The target is a CSD domain-containing protein from the Terrabacteria group.

Target sequence: MDSGKVKFFNAEKGFGFIIVDGSNEEIFVHYSGIAAQGYKSLNEGQAVMFDIVDGRRGKQAENVKPL

Starting binder: SQEQIAARIEELFARLQEVRERGEPKNKAYDIIVELTDLIGKSKNFERFLRRLARIAVKEGFGQSLVNIGMFLFDDEEKVKEAKRLVKEFVAQQ

A model of the two together, with the target as the first chain:
């Protein structure tokens, strides 16, 4: 499990990017990867933890939770 | 229609210029860039508009962000390759 900070999240398109702590890699997050009931969104600068999985066009974040 | 796509792209470039000139928060610029990238991917004038966007993105320090957005919004690997090529080109020119 990794941690990072939300770079941005576009609620209309349902995706954003997280900057991974340590590596500073940008990792894609789709709203379906947010571990929450109901409205699924993230805020710029929000500290999160997540799993990195292989997606269709590269790695992406799943099981994204606030720290 | 392609005319509507081009008109919206031009409108969004104008809004992006305003955000840049005012020094507004980066999340507003990212929202505009996401919409621009999506529309440019659907445009008959893909390369021309992408070149314009890539130049701005590199100048503002988010060239890699443009590539990453394209990887998830473009429907074609060749479009992603073109974005990577243009970002490399403009980085080399700085």
């Amino acid at each position: 499990m990794d941690s990072g900070k939300v770079k941005f999240f576009n609620a209309e398109k349902g995706f954003g990017f997280i900057i991974v702590d340590g590596s500073n890699e940008e990792i894609f997050v789709h709203y379906s990867g947010i571990a929450a009931q109901g409205y699924k969104s993230l805020n710029e600068g929000q500290a999160v933890m997540f799993d990195i999985v292989d997606g269709r066009r590269g790695k992406q974040a799943e099981n994204v939770k606030p720290l | 229609s392609q005319e509507q796509i081009a008109a919206r792209i031009e409108e969004l470039f104008a809004r992006l210029q305003e955000v840049r000139e005012r020094g507004e928060p980066k999340n507003k610029a990212y929202d505009i860039i996401v919409e621009l990238t999506d529309l440019i991917g659907k445009s008959k004038n893909f390369e021309r508009f992408l070149r314009r966007l890539a130049r701005i993105a590199v100048k503002e320090g988010f060239g890699q962000s443009l590539v990453n957005i394209g990887m998830f919004l473009f429907d074609d690997e060749e479009k992603v390759k073109e974005a990577k090529r243009l970002v490399k080109e403009f980085v080399a020119q700085q």

All structures here are computer models, and every effect on binding is predicted from them rather than measured.

## Mutant 1: D75W

Problem: The starting binder is the first template, the design to beat. Its loop residue Asp75 only grazes target Arg57. What does D75W do?

Solution: Computed binding is essentially unchanged, and the template stays. Trp75 finds no lasting partner on the target.

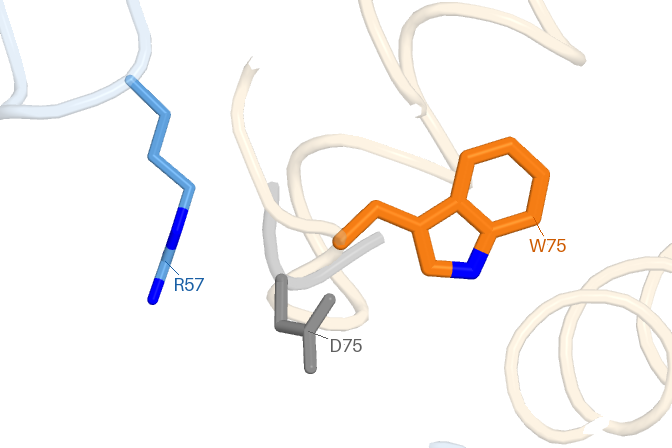
D75W near target Arg57, with the old side chain gray, the new one orange and the target's residues blue. Dashes in these pictures mark polar contacts in a single prediction; some don't hold up in repeat predictions, and the text doesn't count them.

## Mutant 2: N27Q/F72V

Problem: Binder Asn27, in helix 2, scarcely reaches target Glu44, while binder Phe72, in helix 4, rests on the target's Phe17 and Phe28. How does N27Q/F72V rank?

Solution: It ranks far better and becomes the template. Gln27 hydrogen-bonds to the backbone of target Phe9 and makes a backbone hydrogen bond with target Glu44. Val72 touches target Phe15, Phe17, Phe28 and Arg57, and binder Val34 gains contact with target Asn10. Longer reach at 27 and a neater fit at 72 may both help, but their contributions cannot be separated.

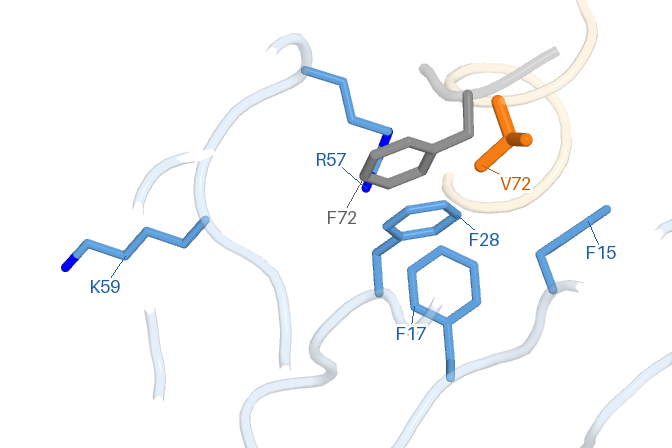
F72V among target Phe15, Phe17, Phe28 and Arg57.

## Mutant 3: I69V/V72I

Problem: In binder helix 4, Ile69 lies against target Phe8 and Phe15, and Val72 against target Phe15, Phe17, Phe28 and Arg57. What follows from I69V/V72I?

Solution: Computed binding goes down. Val69 keeps the same partners, but Ile72 loses Phe17 and Arg57. Binder Val34 and Asp38 also stop packing against target Phe15 and Lys13, respectively, suggesting that the pair unsettles the wider fit.

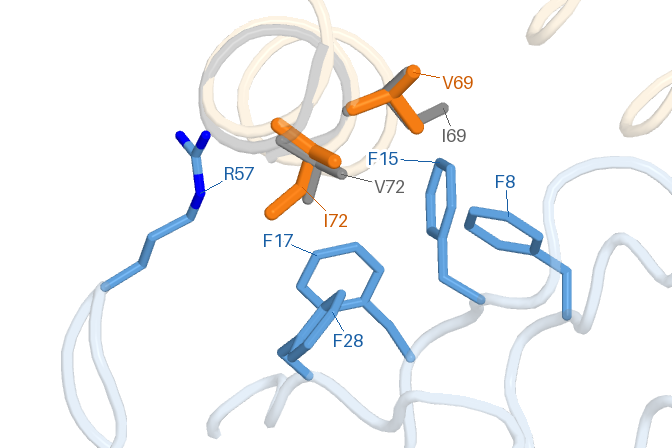
I69V/V72I with target Phe8, Phe15, Phe17, Phe28 and Arg57.

## Mutant 4: V72W

Problem: The template retains Val72, beside target Phe15, Phe17, Phe28 and Arg57. Does V72W suit this aromatic patch?

Solution: The substitution is computed to be unfavorable. Trp72 keeps the other partners but loses Phe15, perhaps because its broad ring cannot settle where valine does.

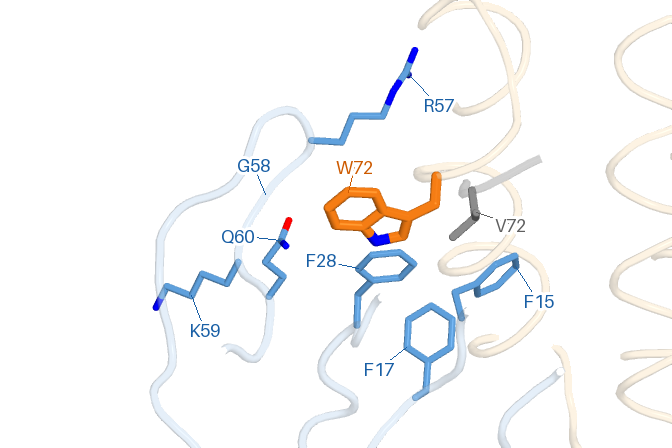
V72W beside target Phe15, Phe17, Phe28 and Arg57.

## Mutant 5: S65Y

Problem: Ser65, in binder helix 4, hydrogen-bonds to target Lys7. S65Y puts the hydroxyl on a ring. What happens?

Solution: Computed binding falls sharply, and the binder cannot be placed reliably. Tyrosine may be too bulky here, or hold its hydroxyl too far out.

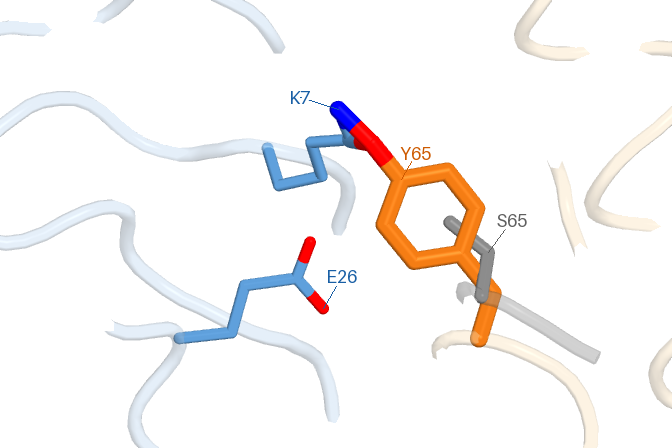
S65Y with target Lys7 and Glu26.

## Mutant 6: V72Y

Problem: Binder Val72 offers a nonpolar surface to target Phe15, Phe17, Phe28 and Arg57. How does V72Y compare?

Solution: It ranks worse. Tyr72 retains only Phe28. Together with V72W, this suggests that the target's rings accommodate a compact side chain more readily than another ring.

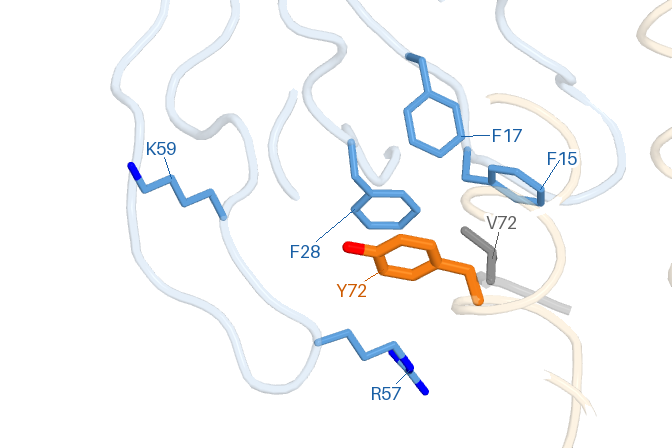
V72Y amid target Phe15, Phe17, Phe28 and Arg57.

## Mutant 7: V34H/Q64N

Problem: Val34, in binder helix 2, nestles among target Phe8, Asn10, Lys13 and Phe15. Binder Gln64, in helix 4, merely brushes target Glu26. What does V34H/Q64N do?

Solution: The mutant ranks far worse, with no dependable model of the complex. A larger, polar histidine in valine's niche is a plausible cause, though neither substitution is tested alone.

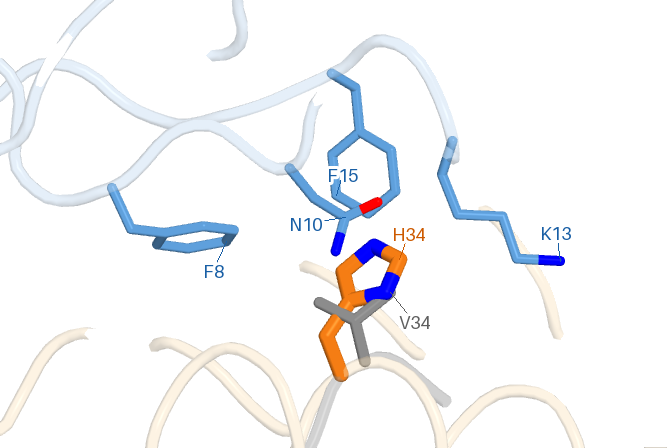
V34H laid onto the template's pose, with target Phe8, Asn10, Lys13 and Phe15.

## Mutant 8: N68D

Problem: Asn68, in binder helix 4, touches target Phe17 and hydrogen-bonds to target Glu26. N68D keeps the shape and adds a charge. What is the effect?

Solution: Computed binding drops. Asp68 still meets Phe17, but lacks the amide that can donate a hydrogen bond to Glu26, and the neighboring carboxylates probably repel.

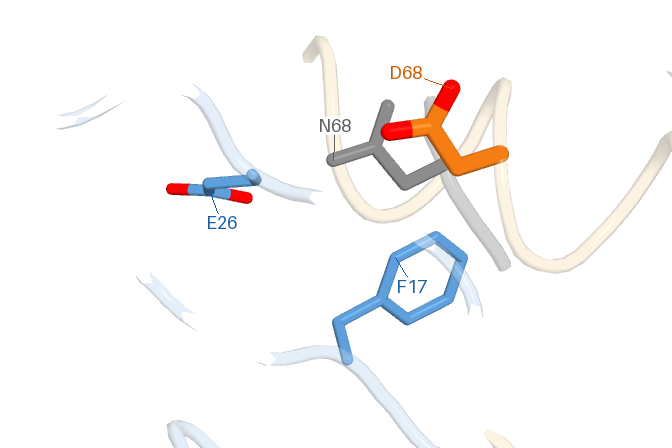
N68D next to target Phe17 and Glu26.

## Mutant 9: D31P

Problem: Asp31, in binder helix 2, hydrogen-bonds to target Asn10. How does D31P fare?

Solution: It is computed to be strongly unfavorable, and the binder's placement becomes uncertain. Proline cannot make that side-chain bond and may also distort the helix.

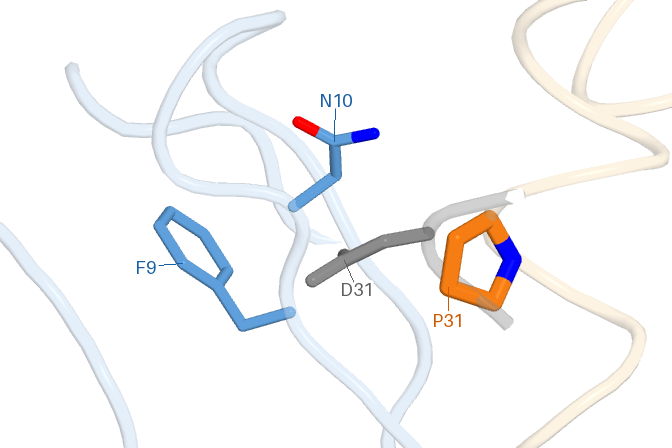
D31P near target Phe9 and Asn10.

## Mutant 10: I69E

Problem: Binder Ile69 leans on target Phe8 and Phe15. Where does I69E rank?

Solution: It ranks far worse, and no trustworthy arrangement emerges. Burying a charge against nonpolar rings would cost glutamate its water with little in return, a likely explanation.

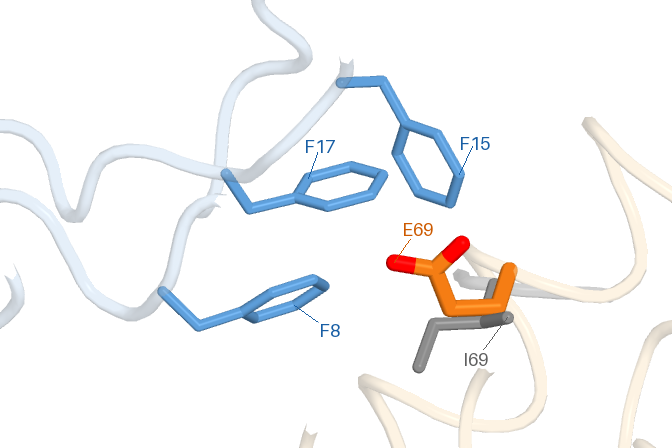
I69E laid onto the template's pose, with target Phe8, Phe15 and Phe17.

## Mutant 11: I69T

Problem: Threonine is branched like binder Ile69, which contacts target Phe8 and Phe15. What comes of I69T?

Solution: Computed binding goes down. Thr69 holds Phe15 but loses Phe8, probably because it offers less nonpolar surface.

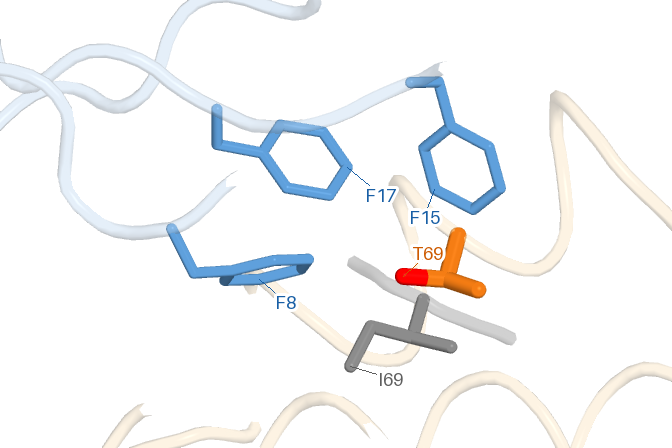
I69T with target Phe8, Phe15 and Phe17.

## Mutant 12: D31G

Problem: Binder Asp31 has its hydrogen bond to target Asn10. What happens with the small, flexible replacement D31G?

Solution: Computed binding falls steeply, leaving the complex poorly defined. Glycine and proline both remove the bond and both tend to destabilize helices, so either effect could be responsible.

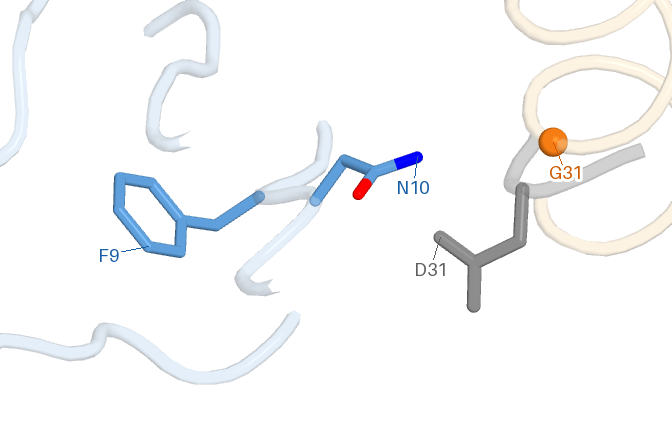
D31G beside target Phe9 and Asn10.

## Mutant 13: V34M

Problem: Binder Val34 touches target Phe8, Asn10, Lys13 and Phe15. How does V34M, longer but still nonpolar, compare?

Solution: It ranks far worse. Met34 loses Asn10, binder Gln27 loses its backbone hydrogen bond with target Glu44, and binder Asp38 no longer rests against Lys13, although binder Glu35 gains a salt bridge to that lysine. The extra length seems to shift how helix 2 sits.

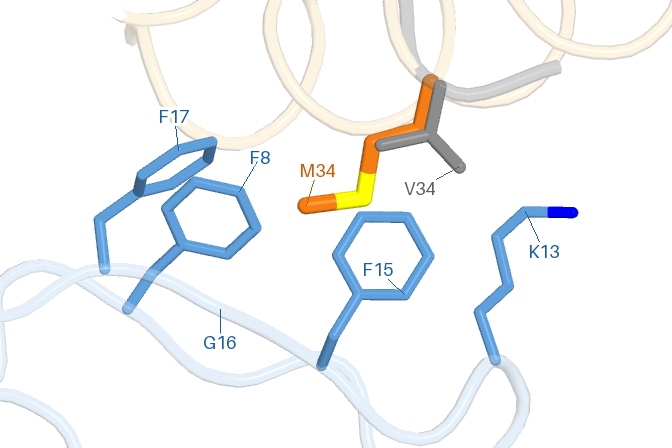
V34M with the template laid onto the new pose, near target Phe8, Lys13, Phe15 and Phe17.

## Mutant 14: I69V

Problem: Binder Ile69 spans target Phe8 and Phe15. What does I69V do alone?

Solution: It is computed to be unfavorable. Like threonine, Val69 touches only Phe15 here, suggesting that isoleucine's length matters. This substitution might account for the result of I69V/V72I, although Phe8 contact survives there, so the effect of V72I remains unknown.

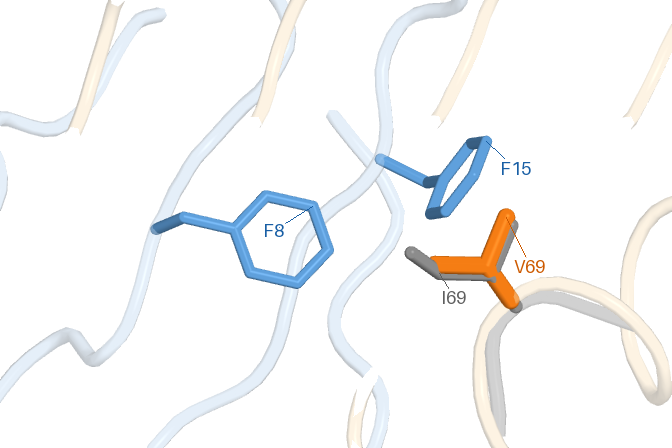
I69V against target Phe8 and Phe15.

## Mutant 15: S65T

Problem: Binder Ser65 hydrogen-bonds to target Lys7. What does the added methyl group of S65T change?

Solution: Computed binding goes up greatly, making this the template. Thr65 hydrogen-bonds to target Lys7 and Glu26 and fits against both. The methyl probably adds packing while orienting the hydroxyl, without tyrosine's bulk.

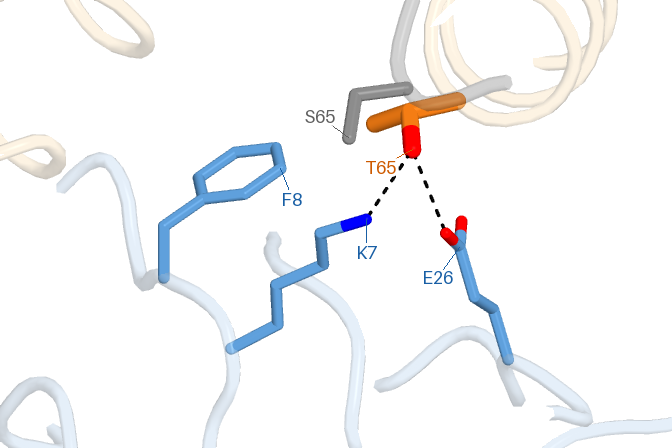
S65T with target Lys7, Phe8 and Glu26.

## Mutant 16: F62E

Problem: Phe62, in binder helix 4, has no persistent contact with the target. How does F62E rank?

Solution: It ranks better and is carried forward as the template. Glu62 forms a salt bridge with target Lys7. That attraction apparently outweighs both the nearby negative charge of target Glu26 and the loss of binder Thr65's packing against it.

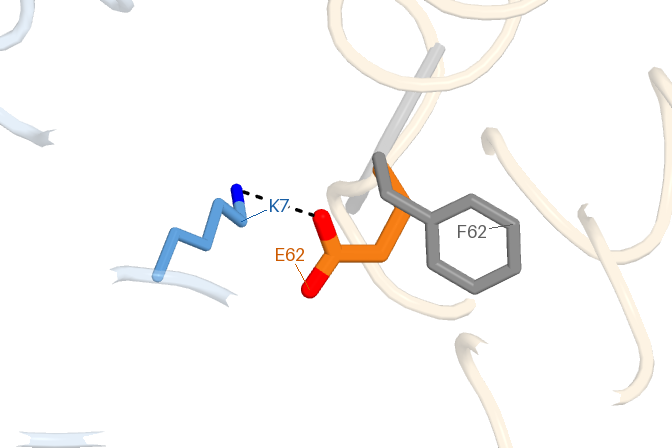
F62E near target Lys7.

## Mutant 17: Y30W

Problem: Tyr30, in binder helix 2, lies across target Lys7 and Phe8. What does Y30W bring?

Solution: The ranking stays about level, so the template keeps tyrosine. Trp30 has the same partners, and binder Thr65 regains packing with target Glu26. Either ring seems adequate.

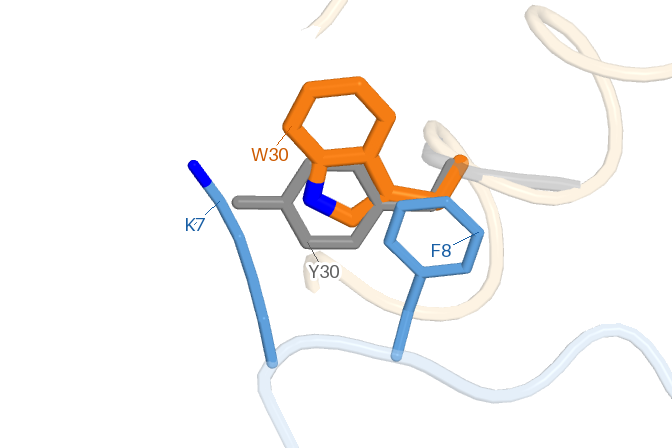
Y30W alongside target Lys7 and Phe8.

## Mutant 18: T65E

Problem: Binder Thr65 hydrogen-bonds to target Lys7 and Glu26 and rests against the lysine. What is the effect of T65E?

Solution: It is computed to be highly unfavorable. Glu65 touches Lys7 and forms a salt bridge with it, but sits near the like-charged Glu26. Binder Glu62 loses both its bridge and its proximity to Glu26. The mutant seems merely to relocate those interactions while sacrificing threonine's hydrogen bonds.

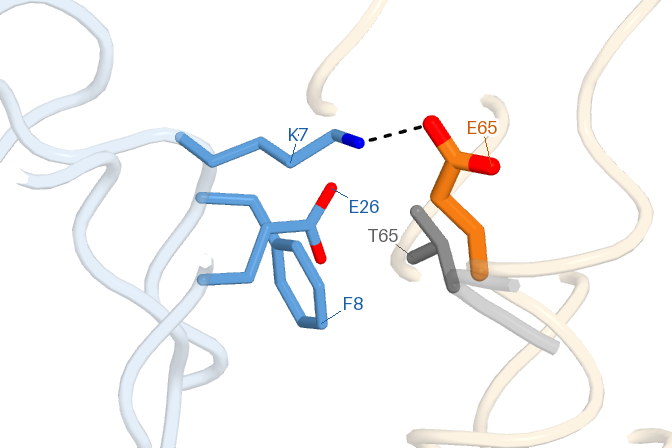
T65E among target Lys7, Phe8 and Glu26.

## Mutant 19: Q93L

Problem: Gln93, in binder helix 5, makes no regular contact with the target. What does Q93L do?

Solution: Computed binding holds roughly steady, and the template stands. Leu93 also lacks a stable partner, presumably being too far from the interface.

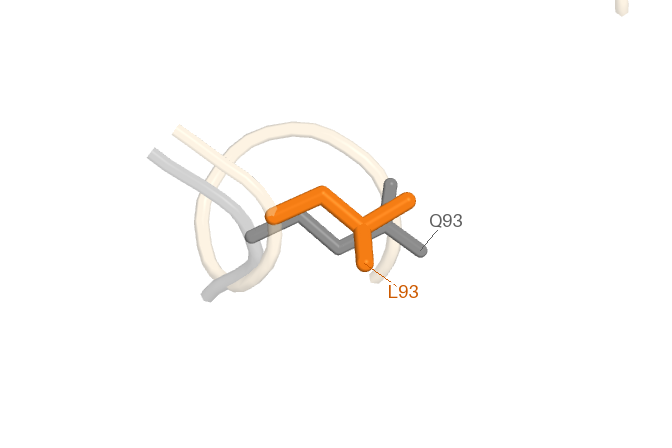
Q93L, with no target residue close enough to draw.

## What the predictions favor

The best design carries N27Q/F62E/S65T/F72V and ranks far better than the start, with a confidently predicted interface.

Its sequence: SQEQIAARIEELFARLQEVRERGEPKQKAYDIIVELTDLIGKSKNFERFLRRLARIAVKEGEGQTLVNIGMVLFDDEEKVKEAKRLVKEFVAQQ

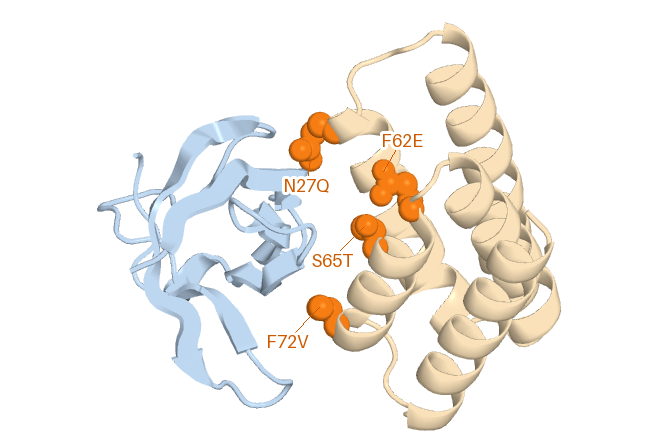
The final complex, with the target pale blue, the binder pale orange and side chains that differ from the start as orange spheres.

The predictions favor covering the phenylalanines on the target's strands with closely sized aliphatic side chains from helices 2 and 4. In the final model, binder Val34 meets target Phe8 and Phe15, Ile69 meets target Phe8, Val72 meets target Phe15 and Phe28, and Leu73 meets target Phe15. Tyrosine or tryptophan at binder position 30 covers target Lys7 and Phe8.

Around this core, they favor matched polar groups. On binder helix 2, Gln27 hydrogen-bonds with target Phe9 and Glu44, Asp31 does so with target Asn10, and Asp38 pairs with target Lys13. On helix 4, Glu62 pairs with target Lys7, while neutral Thr65 and Asn68 hydrogen-bond to target Glu26.

In the binder, they disfavor large rings at 72, shorter or polar residues at 69, methionine and possibly histidine at 34, proline or glycine at 31, and tyrosine at 65. Negative charge needs careful placement: it is computed to help at 62, where it adds a salt bridge, and to hurt at 65 or 68, where it replaces a hydrogen-bond partner of target Glu26.